The target is a pyridoxamine 5'-phosphate oxidase N-terminal domain-containing protein from Oceanospirillaceae.

Target sequence: MKAESVDLNAAAADFSVFVASFNSVILSTVNADGLPEASYAPCIQQDGCFYVYVSELASHTRNLLDRPQASLLFIEPETEARNLFARKRATLEISARNIERESQQWLVVLSAMETKLGNTVSVIRGLKDFHLLELKPRKATFVTGFGKAFELHGAQLKEISHISRR

Starting minibinder: MDEEALRRVLSMSPEEFRRFFKRLIRKVKEVYKGRALTIAEQAEGLKGDPIALTIFELIIKDI

Folding the sequences together gives this model.
């Protein structure tokens, strides 16, 4: 154990601020052949979950509907990184759930999405080829620099620990 | 996709595009009243406005 303790409360707050700063997320999903696929989607965060509104034309939609276990990546732009080998980032393990169109949850989230992400949502909101997917996190890894890696877990990722492995 | 409409859309100034984008939003909301539509049904409802249809198709292809 280091002589100085790591401030876990500050790291948890930093994680929340960092993730909330994004309007889109990088997705890692699994296709019908069991192969990984990288993609992205605009997203919002509500009550500890992430939400994407995605088209049946995109493979990540079918992947998530059929194989709901996936990974999310939020990562700082290369141009903002102090060191490319230690870019600030969060990786989240999630489970996807299809939210019923016109349910109360659907209406609330789509309204919030329209407000935060803009008028493209207005164009696609009424298209039934699009699905609202709730991405519920189970665990996350948050890295803010060399030797500054944290694991978040538990309900709404409220539990945090410092990753001390070498 | 209508080639003449596409050339028009791709050559629009930002101000012109915003005007047509607002027109598209209005038409989409009018058609949406009552029930959700497939992409194909929405496109059919836009066929009387080649510019709006073209913008719609570009958006759908890109997301």
């Amino acid at each position: 154990m280091k002589a100085e303790s790591v401030d876990l409360n500050a790291a948890a707050a930093d994680f929340s601020v960092f993730v909330a700063s994004f309007n889109s997320v990088i997705l890692s999903t699994v296709n019908a052949d069991g192969l990984p696929e990288a993609s992205y989607a605009p997203c919002i965060q509500q009550d500890g979950c992430f939400y994407v509104y995605v088209s049946e034309l995109a493979s990540h939609t079918r992947n998530l509907l059929d194989r709901p276990q996936a990974s999310l990546l939020f990562i700082e732009p290369e141009t903002e990184a102090r060191n490319l080998f230690a870019r600030k980032r969060a990786t989240l393990e999630i489970s996807a759930r299809n939210i019923e169109r016109e349910s109360q949850q659907w209406l609330v989230v789509l309204s919030a999405m329209e407000t935060k992400l803009g008028n493209t949502v207005s164009v696609i909101r009424g298209l039934k080829d699009f699905h609202l997917l709730e991405l519920k996190p189970r665990k996350a890894t948050f890295v803010t620099g060399f030797g500054k890696a944290f694991e978040l877990h538990g309900a709404q990722l409220k539990e945090i620990s410092h990753i001390s492995r070498r | 996709m209508d080639e003449e409409a596409l050339r028009r859309v791709l050559s629009m100034s930002p101000e012109e595009f915003r005007r047509f984008f607002k027109r598209l939003i209005r038409k989409v909301k009018e058609v949406y009243k009552g029930r959700a539509l497939t992409i194909a049904e929405q496109a059919e409802g836009l066929k009387g406005d080649p510019i709006a249809l073209t913008i719609f198709e570009l958006i759908i292809k890109d997301i």

Every structure and binding effect described here is a computed prediction, not a measurement.

Q: Say we engineer Leu37→Phe and Thr38→Ile into the starting binder, our first reference. Is the prediction a gain, a loss, or no real change in binding?

A: A large loss, with no reliable model of the complex. In the reference, this binder loop hydrogen-bonds from the backbone of Leu37 to the backbone of target Gly126 and Lys128, while Thr38 rests against Lys128. Bulkier side chains may disturb that alignment.

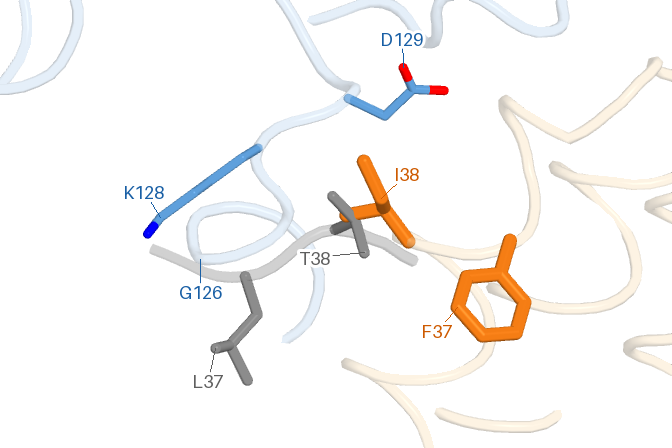
Leu37→Phe and Thr38→Ile by target Gly126, Lys128 and Asp129, with old side chains gray, new ones orange and target residues blue. The close-ups each come from a single predicted structure, whose polar contacts are dashed; some don't hold up in repeat predictions, and the text doesn't count them.

Q: Do Ile39→Thr and Ile59→Trp make this binder stickier in the model?

A: No, far less sticky, and its placement becomes uncertain. Ile39 nestles against target Leu57, Asp129 and Phe130, and threonine offers less hydrophobic surface there. Ile59 only grazes target Thr120, Val123 and Ile124, where tryptophan might not fit.

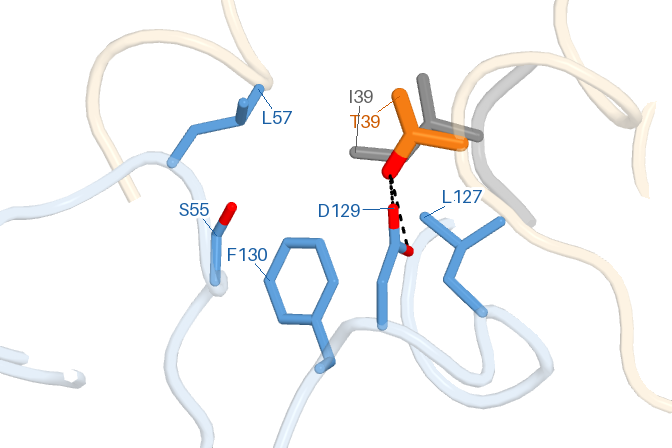
Ile39→Thr near target Leu57, Asp129 and Phe130.

Q: Would Leu24→Glu and Tyr32→Phe be expected to leave the binder binding any differently from the reference?

A: Yes, much more weakly, with no dependable docking. Leu24 touches target Val123, a nonpolar partner ill suited to a charge. Tyr32 lies against target Gly126, and phenylalanine keeps its ring but lacks the hydroxyl. Either mutation could be responsible.

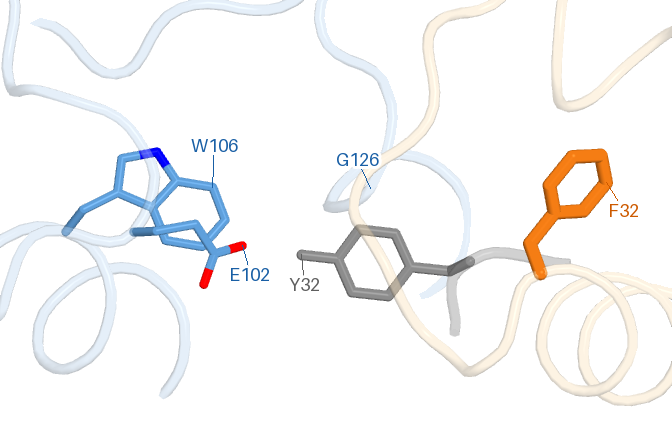
Tyr32→Phe, overlaid on the reference pose, with target Glu102, Trp106 and Gly126.

Q: Say we introduce Ala36→Ser and Ile63→Met. Predicted gain, loss, or no real change?

A: No real change, so the reference stays. Ser36 meets target Lys128 as alanine does, and Met63 keeps the terminal contact with target Ile124 and Phe130. Preserving size at one site and hydrophobicity at the other seems sufficient. Binder Ile25 also reaches target Ser122, without evident benefit.

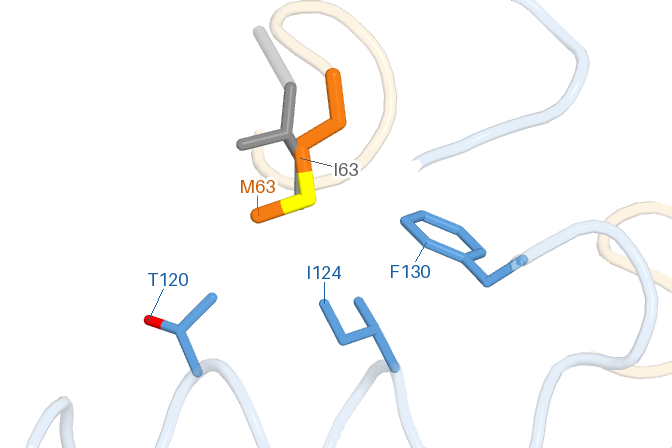
Ile63→Met beside target Thr120, Ile124 and Phe130.

Q: Are Leu24→Gln and Ile39→Lys predicted to make the binder stickier?

A: No, far less sticky, and no trustworthy complex emerges. Both mutations put polar groups where the binder meets hydrophobic target residues, Val123 for position 24 and Leu57 and Phe130 for position 39. Lysine might pair with target Asp129, but burying its charge is probably costly.

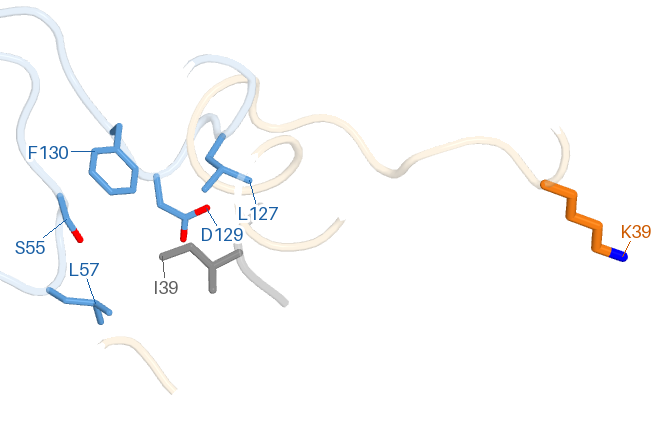
Ile39→Lys, overlaid on the reference pose, near target Leu57, Asp129 and Phe130.

Q: Would Lys29→Tyr and Glu41→Asp change how the binder is predicted to bind?

A: Yes, it binds much more weakly, without a settled position. The contacts do not explain this, since Lys29 has no consistent partner and Glu41 only brushes target Lys128. Aspartate is less favorable in helices than glutamate, so the binder's own structure may suffer.

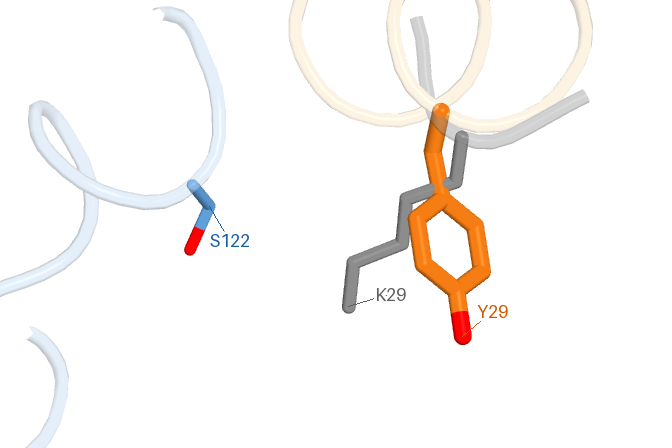
Lys29→Tyr, overlaid on the reference pose, near target Ser122.

Q: Say we build in Ala36→Glu and Thr38→Tyr. Does the model give a gain, a loss, or no real change?

A: A large loss, with the binding arrangement unresolved. Both original residues sit against target Lys128. Glutamate could in principle attract that lysine, but these larger side chains flank the backbone bonds of binder Leu37 and may crowd the loop.

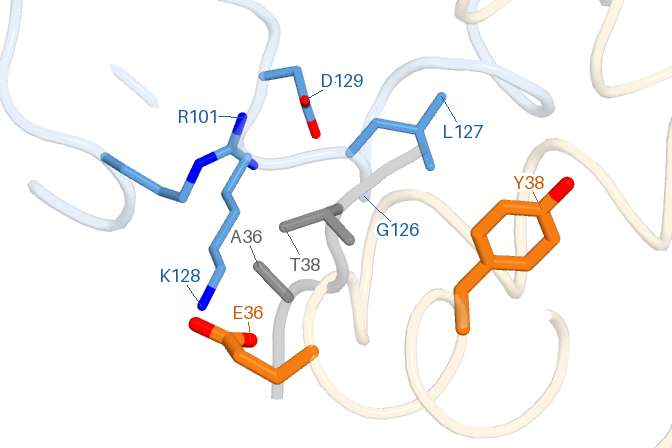
Thr38→Tyr and Ala36→Glu, overlaid on the reference pose, near target Arg101, Lys128 and Asp129.

Q: Should we expect Ile25→Arg and Ile60→Val to make the binder stickier?

A: No, about equally sticky, and the reference is unchanged. Arg25, in the binder's second helix, retains the contact with target Asn119 and adds a hydrogen bond to Ser122. These polar neighbors plausibly accommodate its charge. Val60, though smaller than isoleucine, still reaches target Phe130.

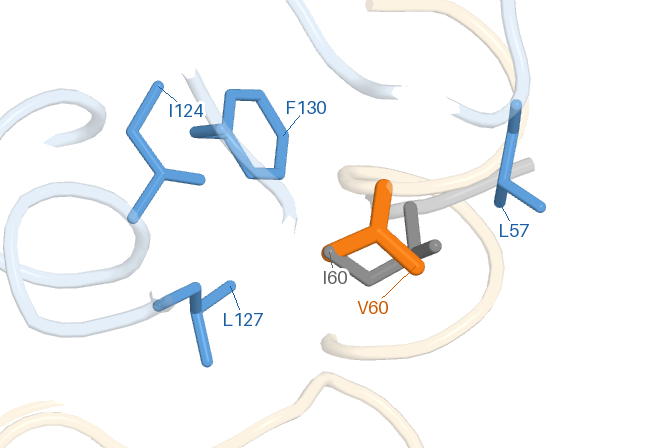
Ile60→Val among target Leu57, Ile124, Leu127 and Phe130.

Q: Would the binder's modelled binding be any different with Leu24→Phe and Leu37→Glu?

A: Yes, much weaker, and the complex cannot be placed with confidence. Position 24, next to target Val123, stays hydrophobic this time but changes shape. Glu37 could still offer its backbone to target Gly126 and Lys128, so perhaps the leucine side chain helps hold the loop in position.

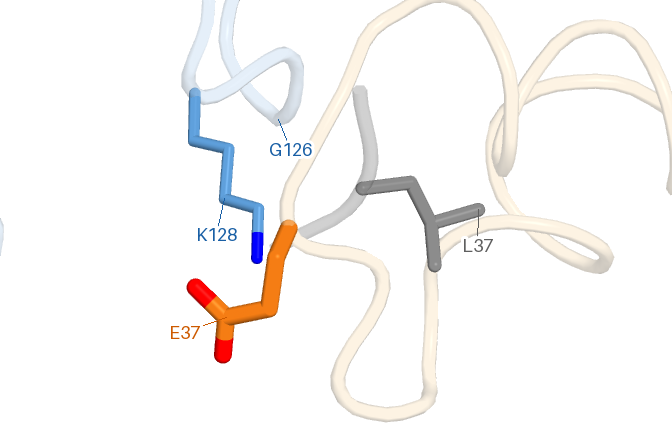
Leu37→Glu, overlaid on the reference pose, by target Gly126 and Lys128.

Q: Say we make Phe56→Pro and Ile60→Gln. Is the computed result a gain, a loss, or no real change?

A: A large loss, with no convincing bound structure. From the binder's fourth helix, Phe56 covers target Val123 and Leu127, and Ile60 meets Phe130. Proline removes the aromatic ring and tends to break helices, while glutamine brings polarity to a greasy patch. Both probably hurt.

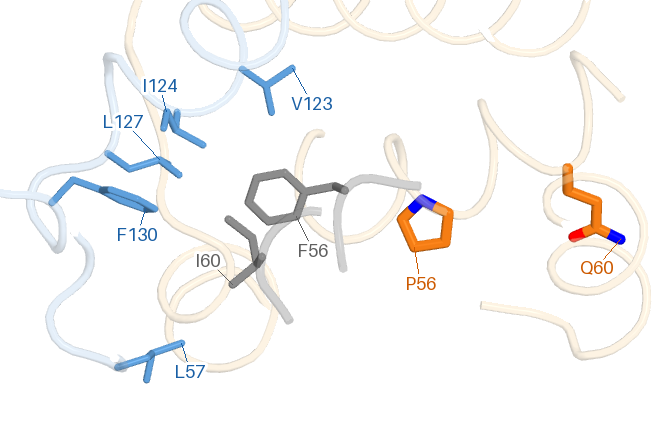
Phe56→Pro and Ile60→Gln, overlaid on the reference pose, facing target Val123, Leu127 and Phe130.

Q: Do Gln42→Met and Ile63→Leu give a stickier binder in the prediction?

A: Yes, stickier, and this mutant becomes the reference. Met42, in the third helix, keeps glutamine's contact with target Leu127, for which a nonpolar side chain is plausibly a better partner. Leu63 still meets target Ile124 and Phe130. Elsewhere, binder Tyr32 gains hydrogen bonds to the backbone of target Val123, Gly126 and Leu127, while binder Leu24 and Thr38 lose their contacts. The interface appears to resettle, though neither mutation can be credited alone.

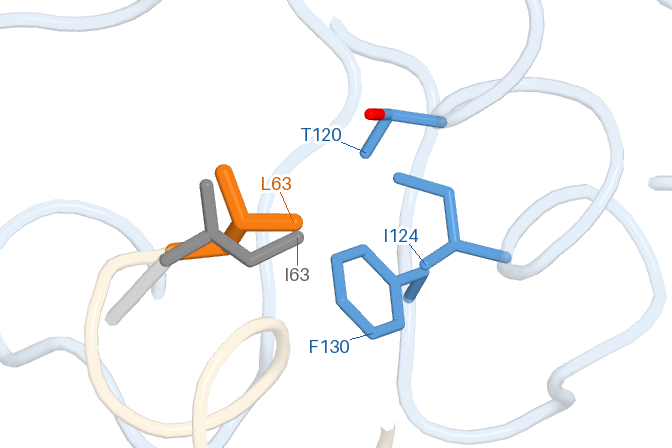
Ile63→Leu beside target Thr120, Ile124 and Phe130.

Q: Would Val28→Trp and Leu37→Trp leave predicted binding any different from this reference?

A: Yes, much weaker, with no reliable docking. Val28 sits against target Val123, and Leu37 pairs with the backbone of target Gly126 and Lys128. Large indole rings at such close quarters may hold the surfaces apart.

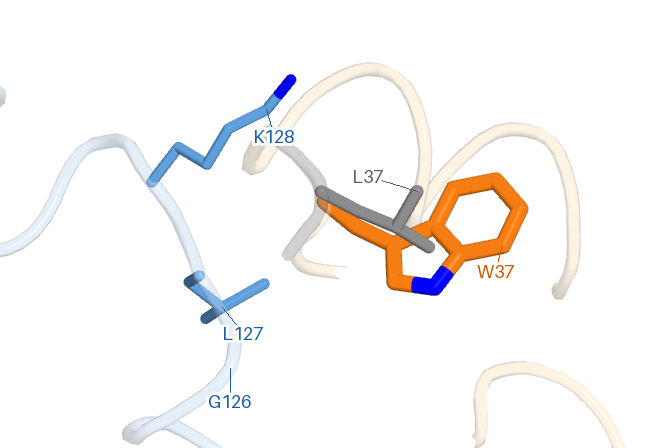
Leu37→Trp by target Gly126, Leu127 and Lys128.

Q: Say we engineer in Leu37→Met and Ile39→Arg. Gain, loss, or no real change in modelled binding?

A: A large loss. Met37 preserves the backbone pairing. Arg39 still touches target Leu57 and forms a salt bridge with Asp129 and a hydrogen bond to Ser55, but gives up the Phe130 contact and the backbone bond to Asp129. Binder Tyr32 also loses its hydrogen bonds. New contacts from binder Ile25, Thr38 and Leu63 do not rescue the mutant, and the added polar bonds seem a poor trade for the original fit.

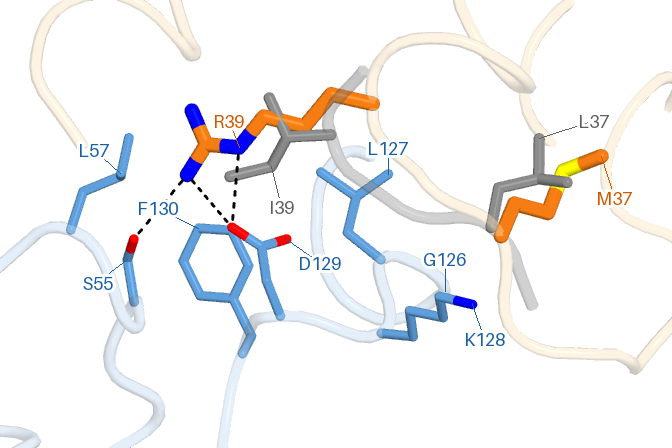
Ile39→Arg and Leu37→Met near target Ser55, Leu57, Lys128, Asp129 and Phe130.

Q: Do Val28→Tyr and Phe56→Gly make for a stickier binder, as computed?

A: No, far less sticky, and the model finds no firm placement. Both original residues touch target Val123, and Phe56 also covers Leu127. Tyrosine may crowd one side of this patch while glycine leaves the other bare and loosens its helix.

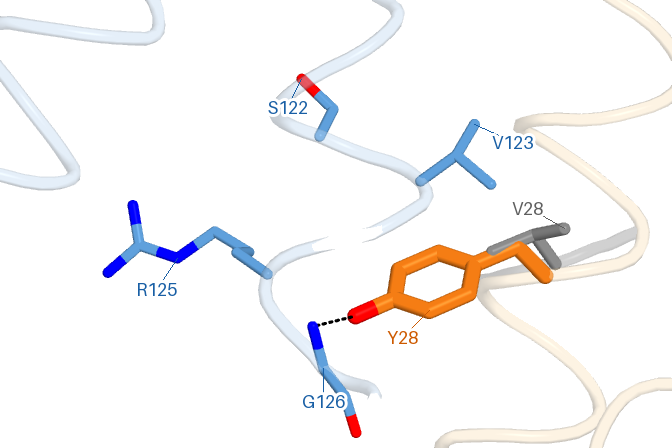
Val28→Tyr near target Ser122, Val123, Arg125 and Gly126.

Q: Would Ala36→Ser and Ile60→Val be expected to alter binding relative to the reference?

A: Yes, the mutant binds more strongly and becomes the reference. Ser36 still meets target Lys128, and Val60 still meets target Phe130, so the contacts do not explain the gain. Each mutation appears earlier in a neutral mutant, which suggests that its effect depends on the accompanying changes.

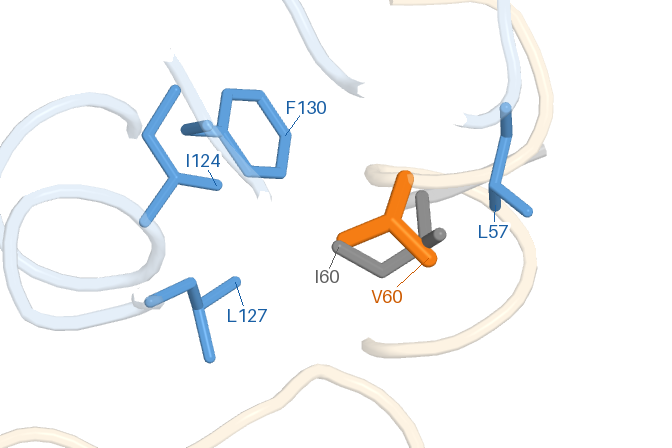
Ile60→Val among target Leu57, Ile124, Leu127 and Phe130.

Q: Say we put in Phe21→Gly and Ile39→Tyr. Is a gain, a loss, or no real change predicted?

A: A large loss. Gly21 abandons the contacts of phenylalanine with target Asn119 and Thr120. Tyr39 keeps the backbone bond to target Asp129 but no longer fits against Leu57, Asp129 or Phe130. Binder Thr38 regains target Lys128, which apparently cannot offset the packing lost at both sites.

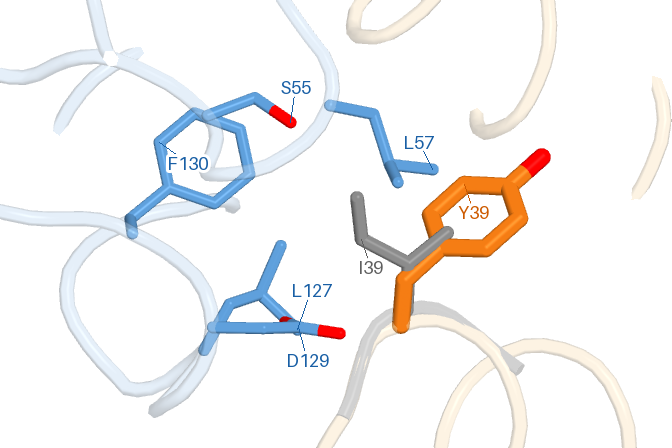
Ile39→Tyr near target Leu57, Asp129 and Phe130.

Q: Do Ile25→Leu and Glu57→Leu make the modelled binder stickier?

A: Yes, stickier, and the reference moves to this mutant. Leu25 keeps the contact with target Asn119, and binder Phe21 now reaches target Val123. Binder position 57 has no lasting target contact before or after. Leucine favors helices and may steady the binder, but the contributions cannot be separated.

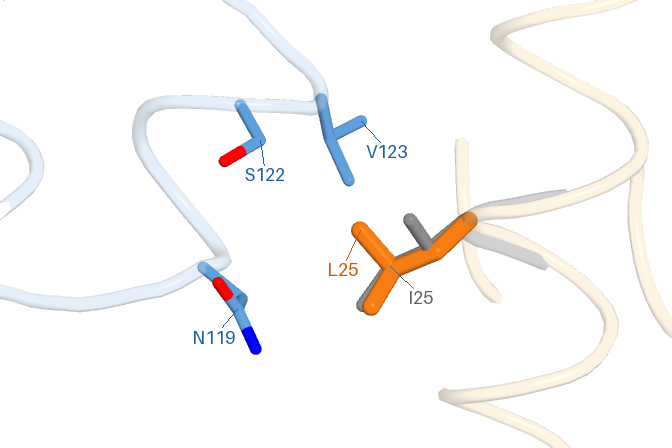
Ile25→Leu by target Asn119, Ser122 and Val123.

Q: Would Glu41→Met and Phe56→Asn leave the binder binding any differently in the prediction?

A: Yes, much more weakly, with no credible complex. Glu41 only skims target Lys128, though methionine removes any charge attraction. Small, polar asparagine is probably a poor substitute for the Phe56 ring over target Val123 and Leu127.

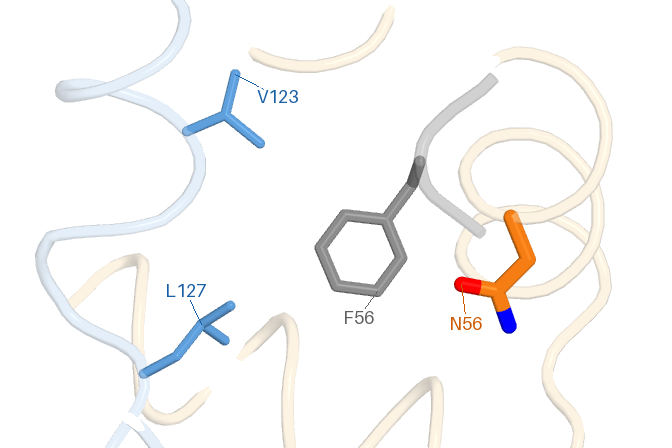
Phe56→Asn, overlaid on the reference pose, facing target Val123 and Leu127.

The best design carries Ile25→Leu, Ala36→Ser, Gln42→Met, Glu57→Leu, Ile60→Val and Ile63→Leu. It is predicted to bind far better than the start, through a confidently modelled interface.

Final sequence: MDEEALRRVLSMSPEEFRRFFKRLLRKVKEVYKGRSLTIAEMAEGLKGDPIALTIFLLIVKDL

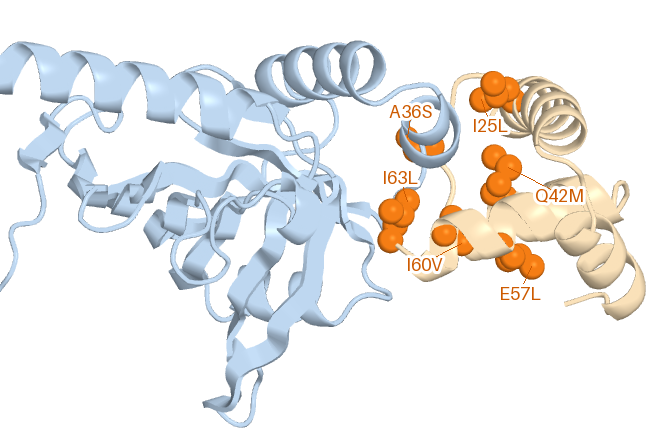
The final complex, with the target pale blue, the binder pale orange and side chains that differ from the start as orange spheres.

The predictions favor close hydrophobic cover of target Val123, Ile124, Leu127, Phe130 and Leu57. On the binder, that means aromatic rings at 21 and 56, a compact valine at 28, isoleucine at 39, and flexible nonpolar side chains such as Met42 and Leu63. Positions 25, 60 and 63 tolerate some variation.

They also favor hydrogen bonds to the target's backbone, made by binder Tyr32 around Val123 to Leu127 and by the Leu37 main chain at Gly126 and Lys128, with small residues at 36 and 38 alongside. In the final model, the backbone of binder Leu63 also bonds to that of target Ser55.

The changes to avoid appear to be bulk at binder 28 or in the 36 to 38 loop, polar or charged groups at 39, and loss of the ring at 56, even when a salt bridge is on offer. Mutants that alter Leu24 or Glu41 also fare badly, although neither residue is a firm contact in the final model. Because every mutation comes paired with another, these preferences remain inferences, but the predicted gains come from modest changes around a preserved core of contacts.